Designing a minibinder for a Priestia koreensis N-acetyltransferase domain protein

This site poses a mixed chemical problem: a strand edge offers backbone hydrogen bonds, lysines lie along it, and a neighbouring helix presents both polar and nonpolar side chains. The target is an N-acetyltransferase domain-containing protein from Priestia koreensis, and the binder has 81 residues. All structures and outcomes here are predictions from a structural model, unverified by experiment.

Target sequence: MKKDKSDEQWIEQVLEEYWGGTTMVTRGVSHHLLQYPAWIAKKGDQPSGVLIYRMEQNECEILLLQSFDKYKGVGTQLLSTFLQSVQHEAERIWLITSNDNLDALRFYQKRHFSLTHVNVGAITRARETKSSIPLTGYYGIPIKDELQLTYDKQ

Starting binder: MKNGPGYVILYGDEPIVIGVDKPDDEKDLEKLRELAKELSEDDVKYAFEDGDSIYLKIKNEESLEEVEEALEEFFEELENQ

Predicted complex (target, then binder):
């Protein structure tokens, strides 16, 4: 199902407010997030979460998963449904998070993801060309490394 | 409305999926499972359970209205008991 215009506007607002804009860099590659497919969760008529991903051949990267405390469980519901849908088309499903994002590490590892690679210093190097990347992140932790989490297919 | 409805509509590429919160009470959970079976005869293509949710794959947009109505009635009955 194609995103409609109001959904795209809501996604843009989420990206601006919570993700610092509509562009994300992972593994040295810049992604214009609004150009990728998205899954949207709605409670009644209210958008309540979004998952943005890319699919290339047999590889699937989850670029972003955002839900809100007001809508408890929506992040899990989006992830579970997405994985059920794509696991037959993708041989590998993975994501990148930063070393400071301890909540993401806990969330995904409880849901059948494993830490499979650490790119030490990747974000420090990315900051040399994108100086707007914050120095300090969640819990006061310096933001330095990319952590790869890979789905353990059932 | 304190926490919103007890279900969420998940709009992916296609088709539509509804994630339904499992009630805490075992008798109510069995009622939800029976409802899912009934809906699978006409409006739901298949269902699966994962963690705290039951997921319903909706056959088409017309079926979405039927399933939503049934779920709204189910959760209203839970509130009124």
């Amino acid at each position: 199902m194609k995103k409609d215009k109001s959904d795209e506007q809501w996604i843009e607002q989420v990206l601006e407010e919570y993700w610092g804009g509509t562009t994300m860099v992972t593994r040295g590659v810049s992604h214009h997030l609004l150009q990728y497919p998205a899954w949207i969760a709605k409670k009644g008529d209210q958008p309540s979460g979004v998952l943005i991903y890319r699919m290339e051949q047999n590889e699937c990267e989850i670029l972003l998963l955002q839900s809100f405390d007001k809508y408890k469980g929506v992040g899990t519901q989006l992830l579970s449904t997405f994985l059920q849908s794509v696991q037959h088309e993708a041989e590998r499903i993975w994501l990148i998070t930063s070393n400071d994002n301890l909540d993401a590490l806990r969330f995904y590892q409880k849901r059948h993801f494993s830490l499979t690679h650490v790119n030490v210093g990747a974000i420090t190097r990315a900051r040399e060309t994108k100086s707007s990347i914050p120095l300090t992140g969640y819990y006061g932790i310096p933001i330095k490394d990319e952590l790869q989490l890979t789905y353990d297919k059932q | 409305m304190k926490n919103g409805p007890g279900y969420v509509i998940l709009y992916g590429d296609e088709p539509i999926v509804i994630g339904v919160d499992k009630p805490d009470d075992e008798k109510d959970l069995e009622k939800l499972r029976e409802l899912a079976k009934e809906l699978s005869e006409d409006d739901v293509k298949y269902a699966f359970e994962d963690g705290d949710s039951i997921y319903l794959k909706i056959k088409n947009e017309e079926s979405l209205e039927e399933v939503e109505e049934a779920l709204e009635e189910f959760f209203e009955e839970l509130e009124n008991q």

The binder's first strand pairs with target I40 and K42, while its sheet faces the target helix bearing Q77, S80, T81 and Q84. Every swap is in the binder. Each variant is built on and compared with the reference, the best design so far, which changes only where stated.

1. If we introduce G12→I and V17→L, should we expect the binder to improve? No, expect a steep decline. Binder G12, in a loop, shares a backbone hydrogen bond with target M1, and binder V17, on the second strand, rests against target T81. The variant has no reliable placement. Either larger side chain may crowd the interface, but their effects cannot be separated here.

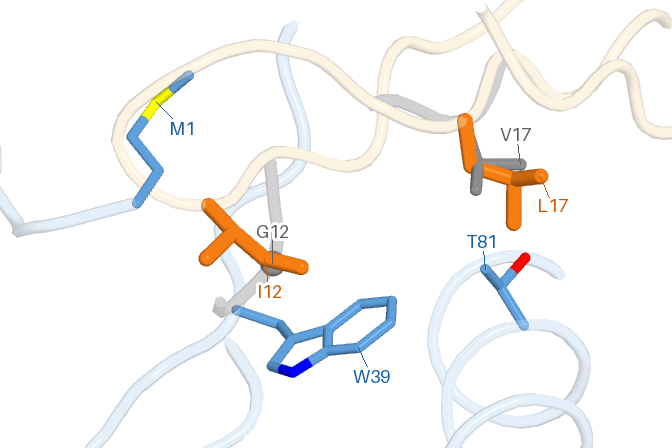
G12→I and V17→L on the earlier pose, with old side chains gray, new ones orange, and target M1, W39 and T81 blue. These views use one predicted model apiece and draw its polar contacts as dashes; the text goes by what most predictions agree on, which may be fewer bonds.

2. How does L10→G alter the interaction with the target? The predicted interaction is greatly diminished. From the binder's first strand, L10 reaches target A41, Q77, L78 and T81, bridging strand and helix. With glycine, no convincing complex forms, probably because the nonpolar bulk filling that space is gone.

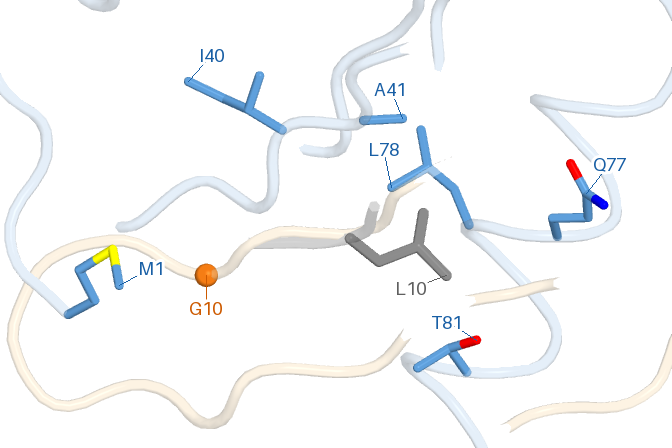
L10→G on the earlier pose, among target A41, Q77, L78 and T81.

3. How does V20→A compare with the reference in affinity? It is predicted to fall far short. Binder V20, on the second strand, only grazes target Q77, yet alanine leaves the docking uncertain. The contacts do not explain this; valine may support the binder's own sheet.

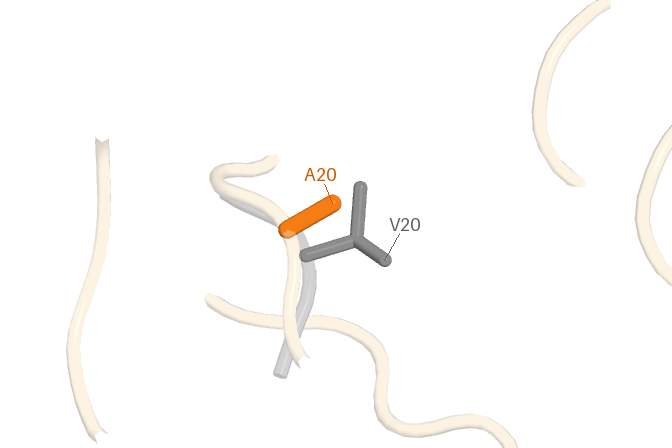
V20→A on the earlier pose, with no target residue near enough to draw.

4. Should G12→L alone improve the binder? No, expect a large decline. The loop glycine bonds to the backbone of target M1, whereas the leucine variant cannot be placed reliably. This turn may lack room for a bulky side chain.

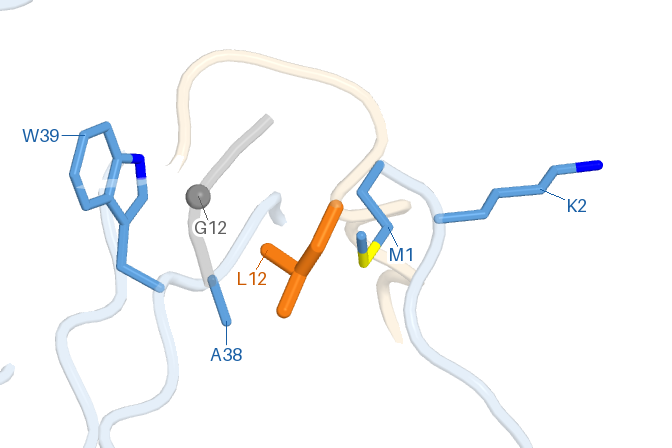
G12→L on the earlier pose, near target M1, K2, A38 and W39.

5. What does Y55→H do to the interaction? It is predicted to weaken it sharply. Binder Y55, on the fourth strand, lies against target Q77 and S80, and with histidine no dependable arrangement emerges. The smaller, more polar ring probably covers this helix less well.

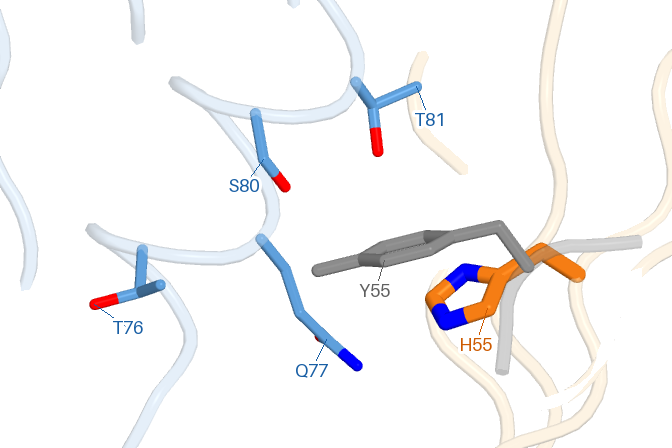
Y55→H beside target T76, Q77, S80 and T81.

6. Where does Y7→I stand against the reference? Its expected affinity is far lower. Binder Y7, on the first strand, has only marginal contact with target K43, yet the variant finds no settled position. Direct contacts do not account for so large a loss.

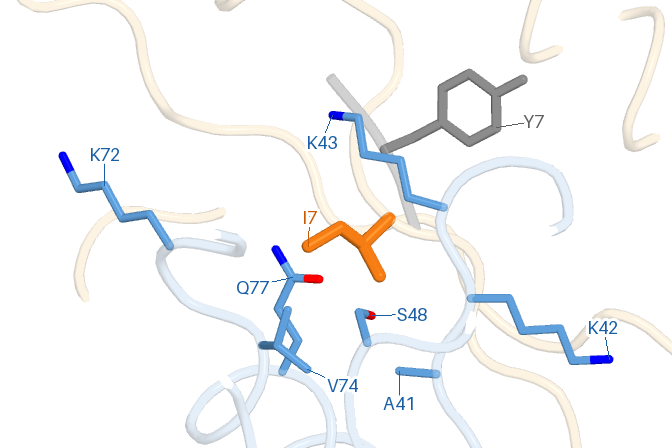
Y7→I with target A41, K42, K43 and V74.

7. Would D21→F with F48→Y improve the binder? Yes, a large improvement is expected, and this becomes the reference. On the second strand, binder D21 forms a salt bridge with target K43 and a hydrogen bond with target Q77; phenylalanine instead lies against target G73 and Q77. Either ring at binder position 48, on the third strand, meets target Q84. Target Q77 also gains a hydrogen bond from the backbone of binder G19 and loses contact with binder V8. Covering the helix's start may be worth more than exposed polar bonds, though neither swap is tested alone.

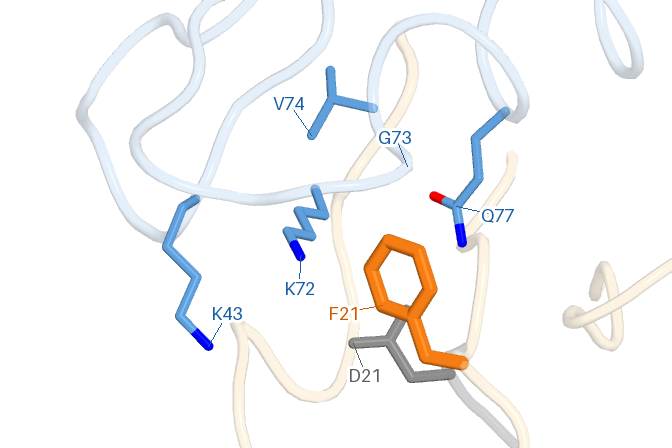
D21→F near target K43, G73, V74 and Q77.

8. How do L10→N and F21→A alter the interaction? It is greatly diminished in the model, and the binder sits differently. Binder L10 touches target W39, A41, Q77, L78 and T81, of which asparagine keeps only W39. Alanine loses target G73 and merely brushes Q77. Both swaps remove nonpolar surface, and either could drive the loss.

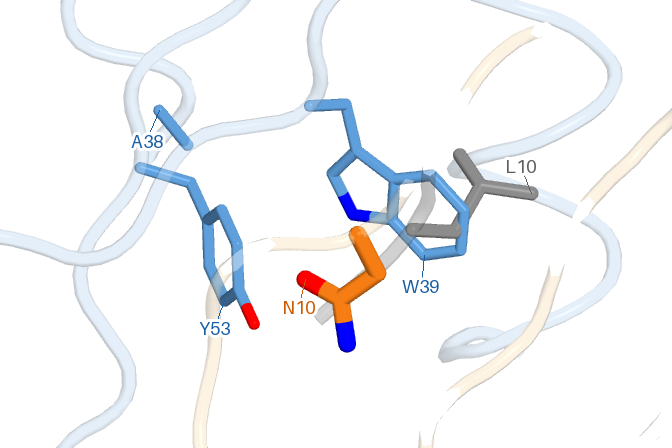
L10→N near target A38, W39 and Y53, with the old binder laid onto the new pose.

9. How does V17→I compare in affinity? It is predicted to outperform the reference, and replaces it. Isoleucine keeps the second strand's contact with target T81 and also reaches target W39, suggesting that its extra carbon fills a gap beside the indole ring. Binder Y7 and F21 also gain contacts with target K43 and V74, respectively.

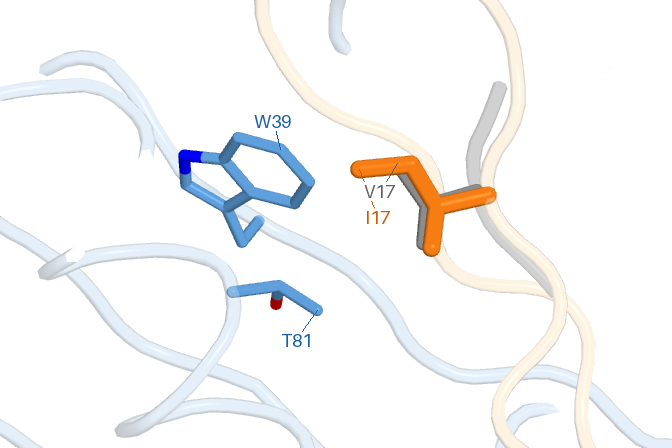
V17→I with target W39 and T81.

10. If we introduce I9→L and L10→V, should the binder improve? No, expect a severe decline. On the first strand, binder I9 pairs with the backbone of target K42, and binder L10 nestles between the target's strand and helix. The variant yields no trustworthy complex. Valine may be too short there, although I9→L could contribute.

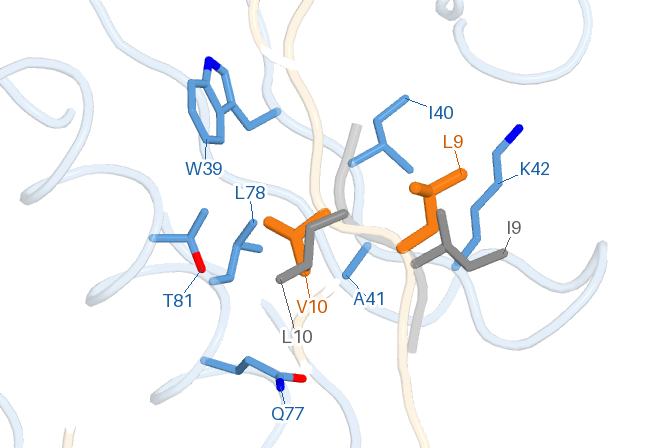
I9→L and L10→V among target A41, K42, Q77 and L78.

11. What effect do Y48→F and E72→K have? The modelled interaction is much weaker. Binder Y48 only skims target T81 and Q84 in this reference, and phenylalanine settles against Q84. Binder E72, on the second helix, has a salt bridge to target K43, whereas lysine holds no lasting contact. Binder P5, Y7 and F21 also lose contacts, while V8 gains target A41. Placing like charges together is a plausible cause, but is not isolated.

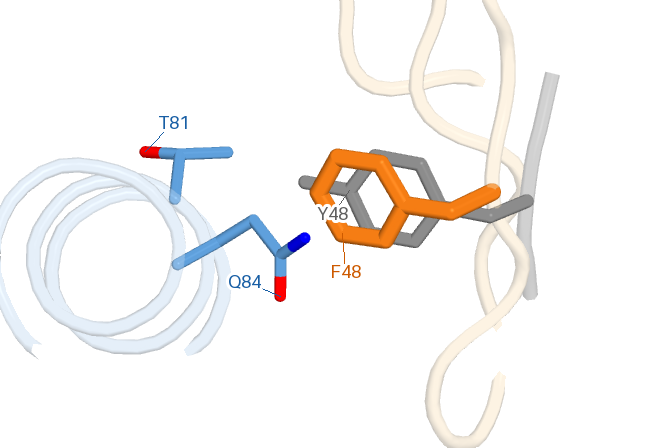
Y48→F beside target T81 and Q84.

12. How does G12→S with P15→E measure up? Its predicted affinity is higher, making it the new reference. Serine gives up glycine's backbone bond to target M1 and leans on target W39. Glutamate, replacing a loop proline with no stable contact, reaches W39 too. Binder V8 gains target A41, K43 and Q77, while binder P5 and Y7 lose contacts. The loop may now fit the indole better, through either swap or both.

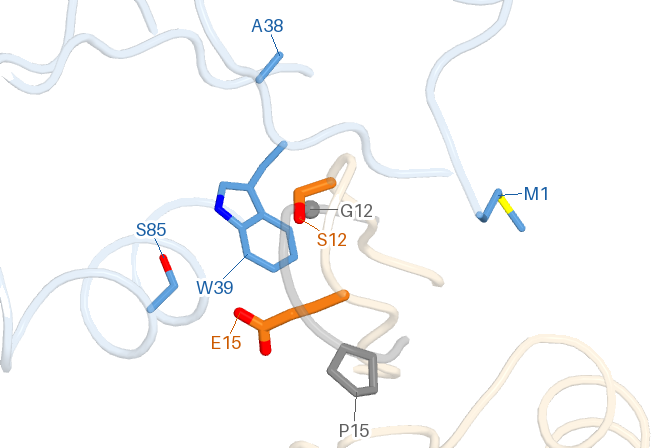
G12→S and P15→E near target M1, A38, W39 and S85.

13. Should we expect a gain from S12→V? No, expect a large decline. Valine still touches target W39, and binder D13 gains contact and a hydrogen bond there. However, binder Y11 loses its packing and hydrogen bond with target D7, and binder V8 loses target K43. As with isoleucine and leucine, a branched nonpolar group seems to disturb this turn.

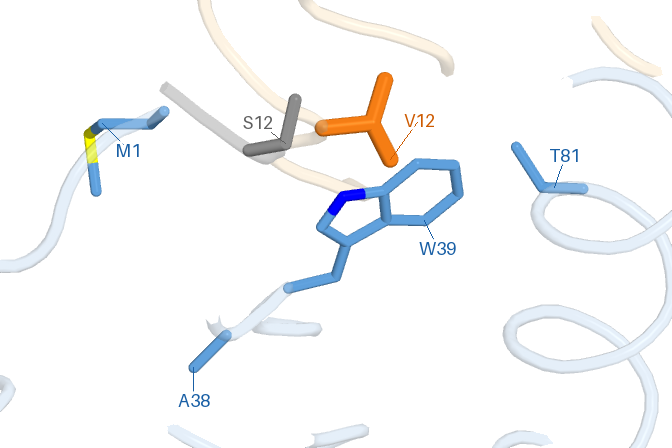
S12→V near target M1, A38, W39 and T81.

14. How do I17→Q and E61→L alter the interaction? They leave it essentially unaltered in the prediction, so neither is kept. Glutamine retains target W39 and T81 and adds a hydrogen bond to Q84. On the second helix, leucine loses glutamate's bond to the target M1 backbone and most of its contact. Binder Y46 and Y55 gain bonds to target Q84 and S80, and binder L10 trades target A41 for T81. Gains and losses may cancel.

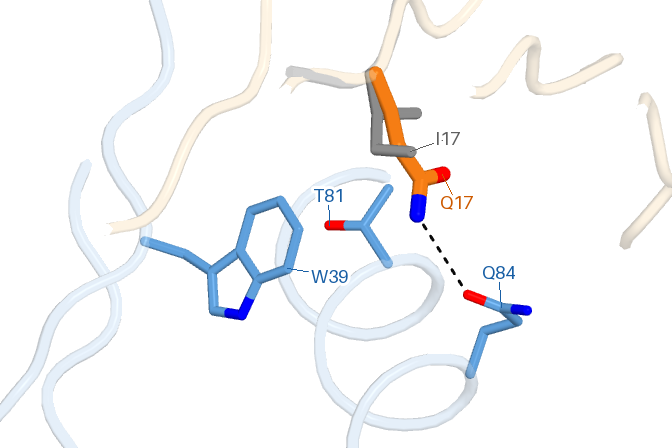
I17→Q with target W39, T81 and Q84.

15. How does Y7→E with Y11→K compare with the reference? It falls short in predicted affinity. On the first strand, either residue at position 7 only grazes target K43. Binder Y11 lies against target M1, D7, I40 and K42 and hydrogen-bonds to D7 and K42; lysine keeps only the backbone pairing with I40. Binder G19 also loses its bond to target Q77. Losing the Y11 ring is the likelier cause, though it is not tested alone.

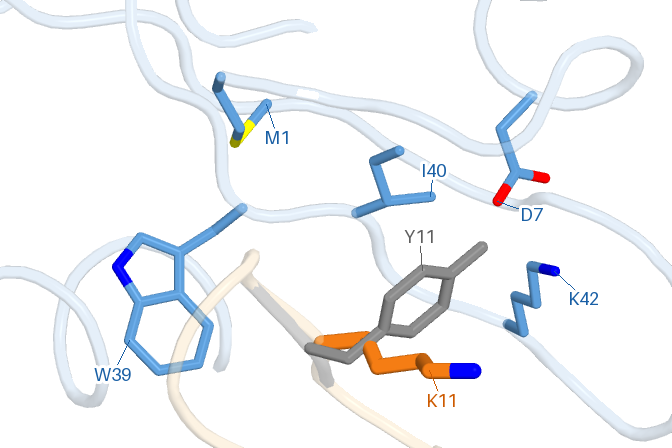
Y11→K among target M1, D7, I40 and K42.

16. Would G19→I and L64→K improve the binder? No, expect a steep decline. Binder G19, on the second strand, bonds through its backbone to target Q77, while binder L64, on the second helix, scarcely meets target M1. The variant has no credible docking. Isoleucine may obstruct the sheet's close approach, or lysine may unsettle the binder's fold.

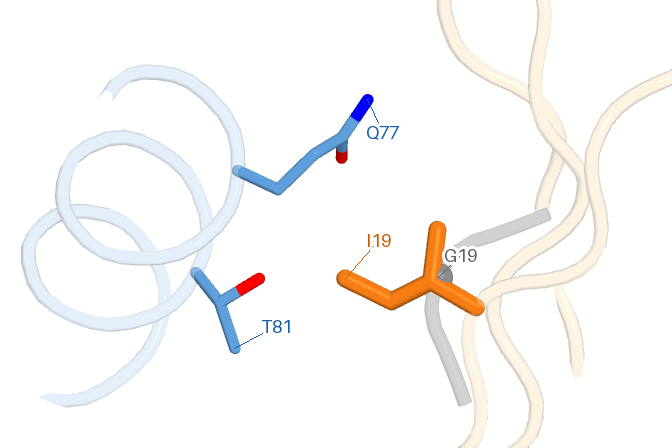
G19→I beside target Q77 and T81.

17. How does P5→L change the interaction? No meaningful change is predicted, and the reference stays. The loop proline touches target K43 and G44; leucine keeps K43, adds a backbone hydrogen bond to it and loses G44. The exchange appears roughly even.

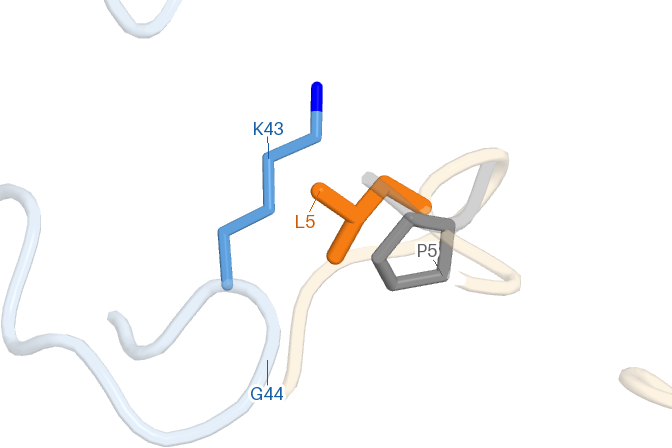
P5→L beside target K43 and G44.

The best design is variant 12, carrying G12→S, P15→E, V17→I, D21→F and F48→Y. It is predicted to bind far better than the start, with a confidently modelled interface.

Final binder: MKNGPGYVILYSDEEIIIGVFKPDDEKDLEKLRELAKELSEDDVKYAYEDGDSIYLKIKNEESLEEVEEALEEFFEELENQ

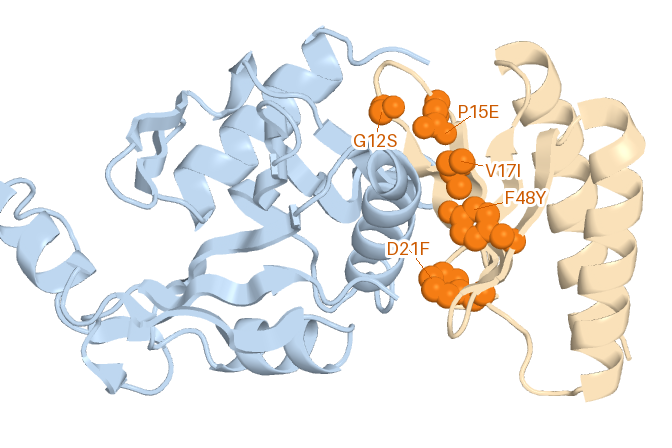
The final complex, with the target pale blue, the binder pale orange, and side chains that differ from the start as orange spheres.

The predictions favor a binder that pairs its I9 and Y11 backbones with target K42 and I40, then covers the adjacent helix. They favor leucine at binder position 10 between strand and helix, tyrosine at 55 over target Q77 and S80, and isoleucine at 17, long enough to reach target W39 as well as T81; glutamine may also serve there. Paired swaps suggest, less firmly, phenylalanine at binder position 21 against target G73 and Q77, tyrosine at 11 near target D7, glycine at 19, an acid at 72 facing target K43, and binder S12 with E15 beside target W39.

They disfavor branched nonpolar residues at binder position 12, shorter or polar replacements for L10, and probably a positive charge facing target K43. They also favor keeping binder Y7 and V20, where the swaps tried are costly even though those residues hardly meet the target.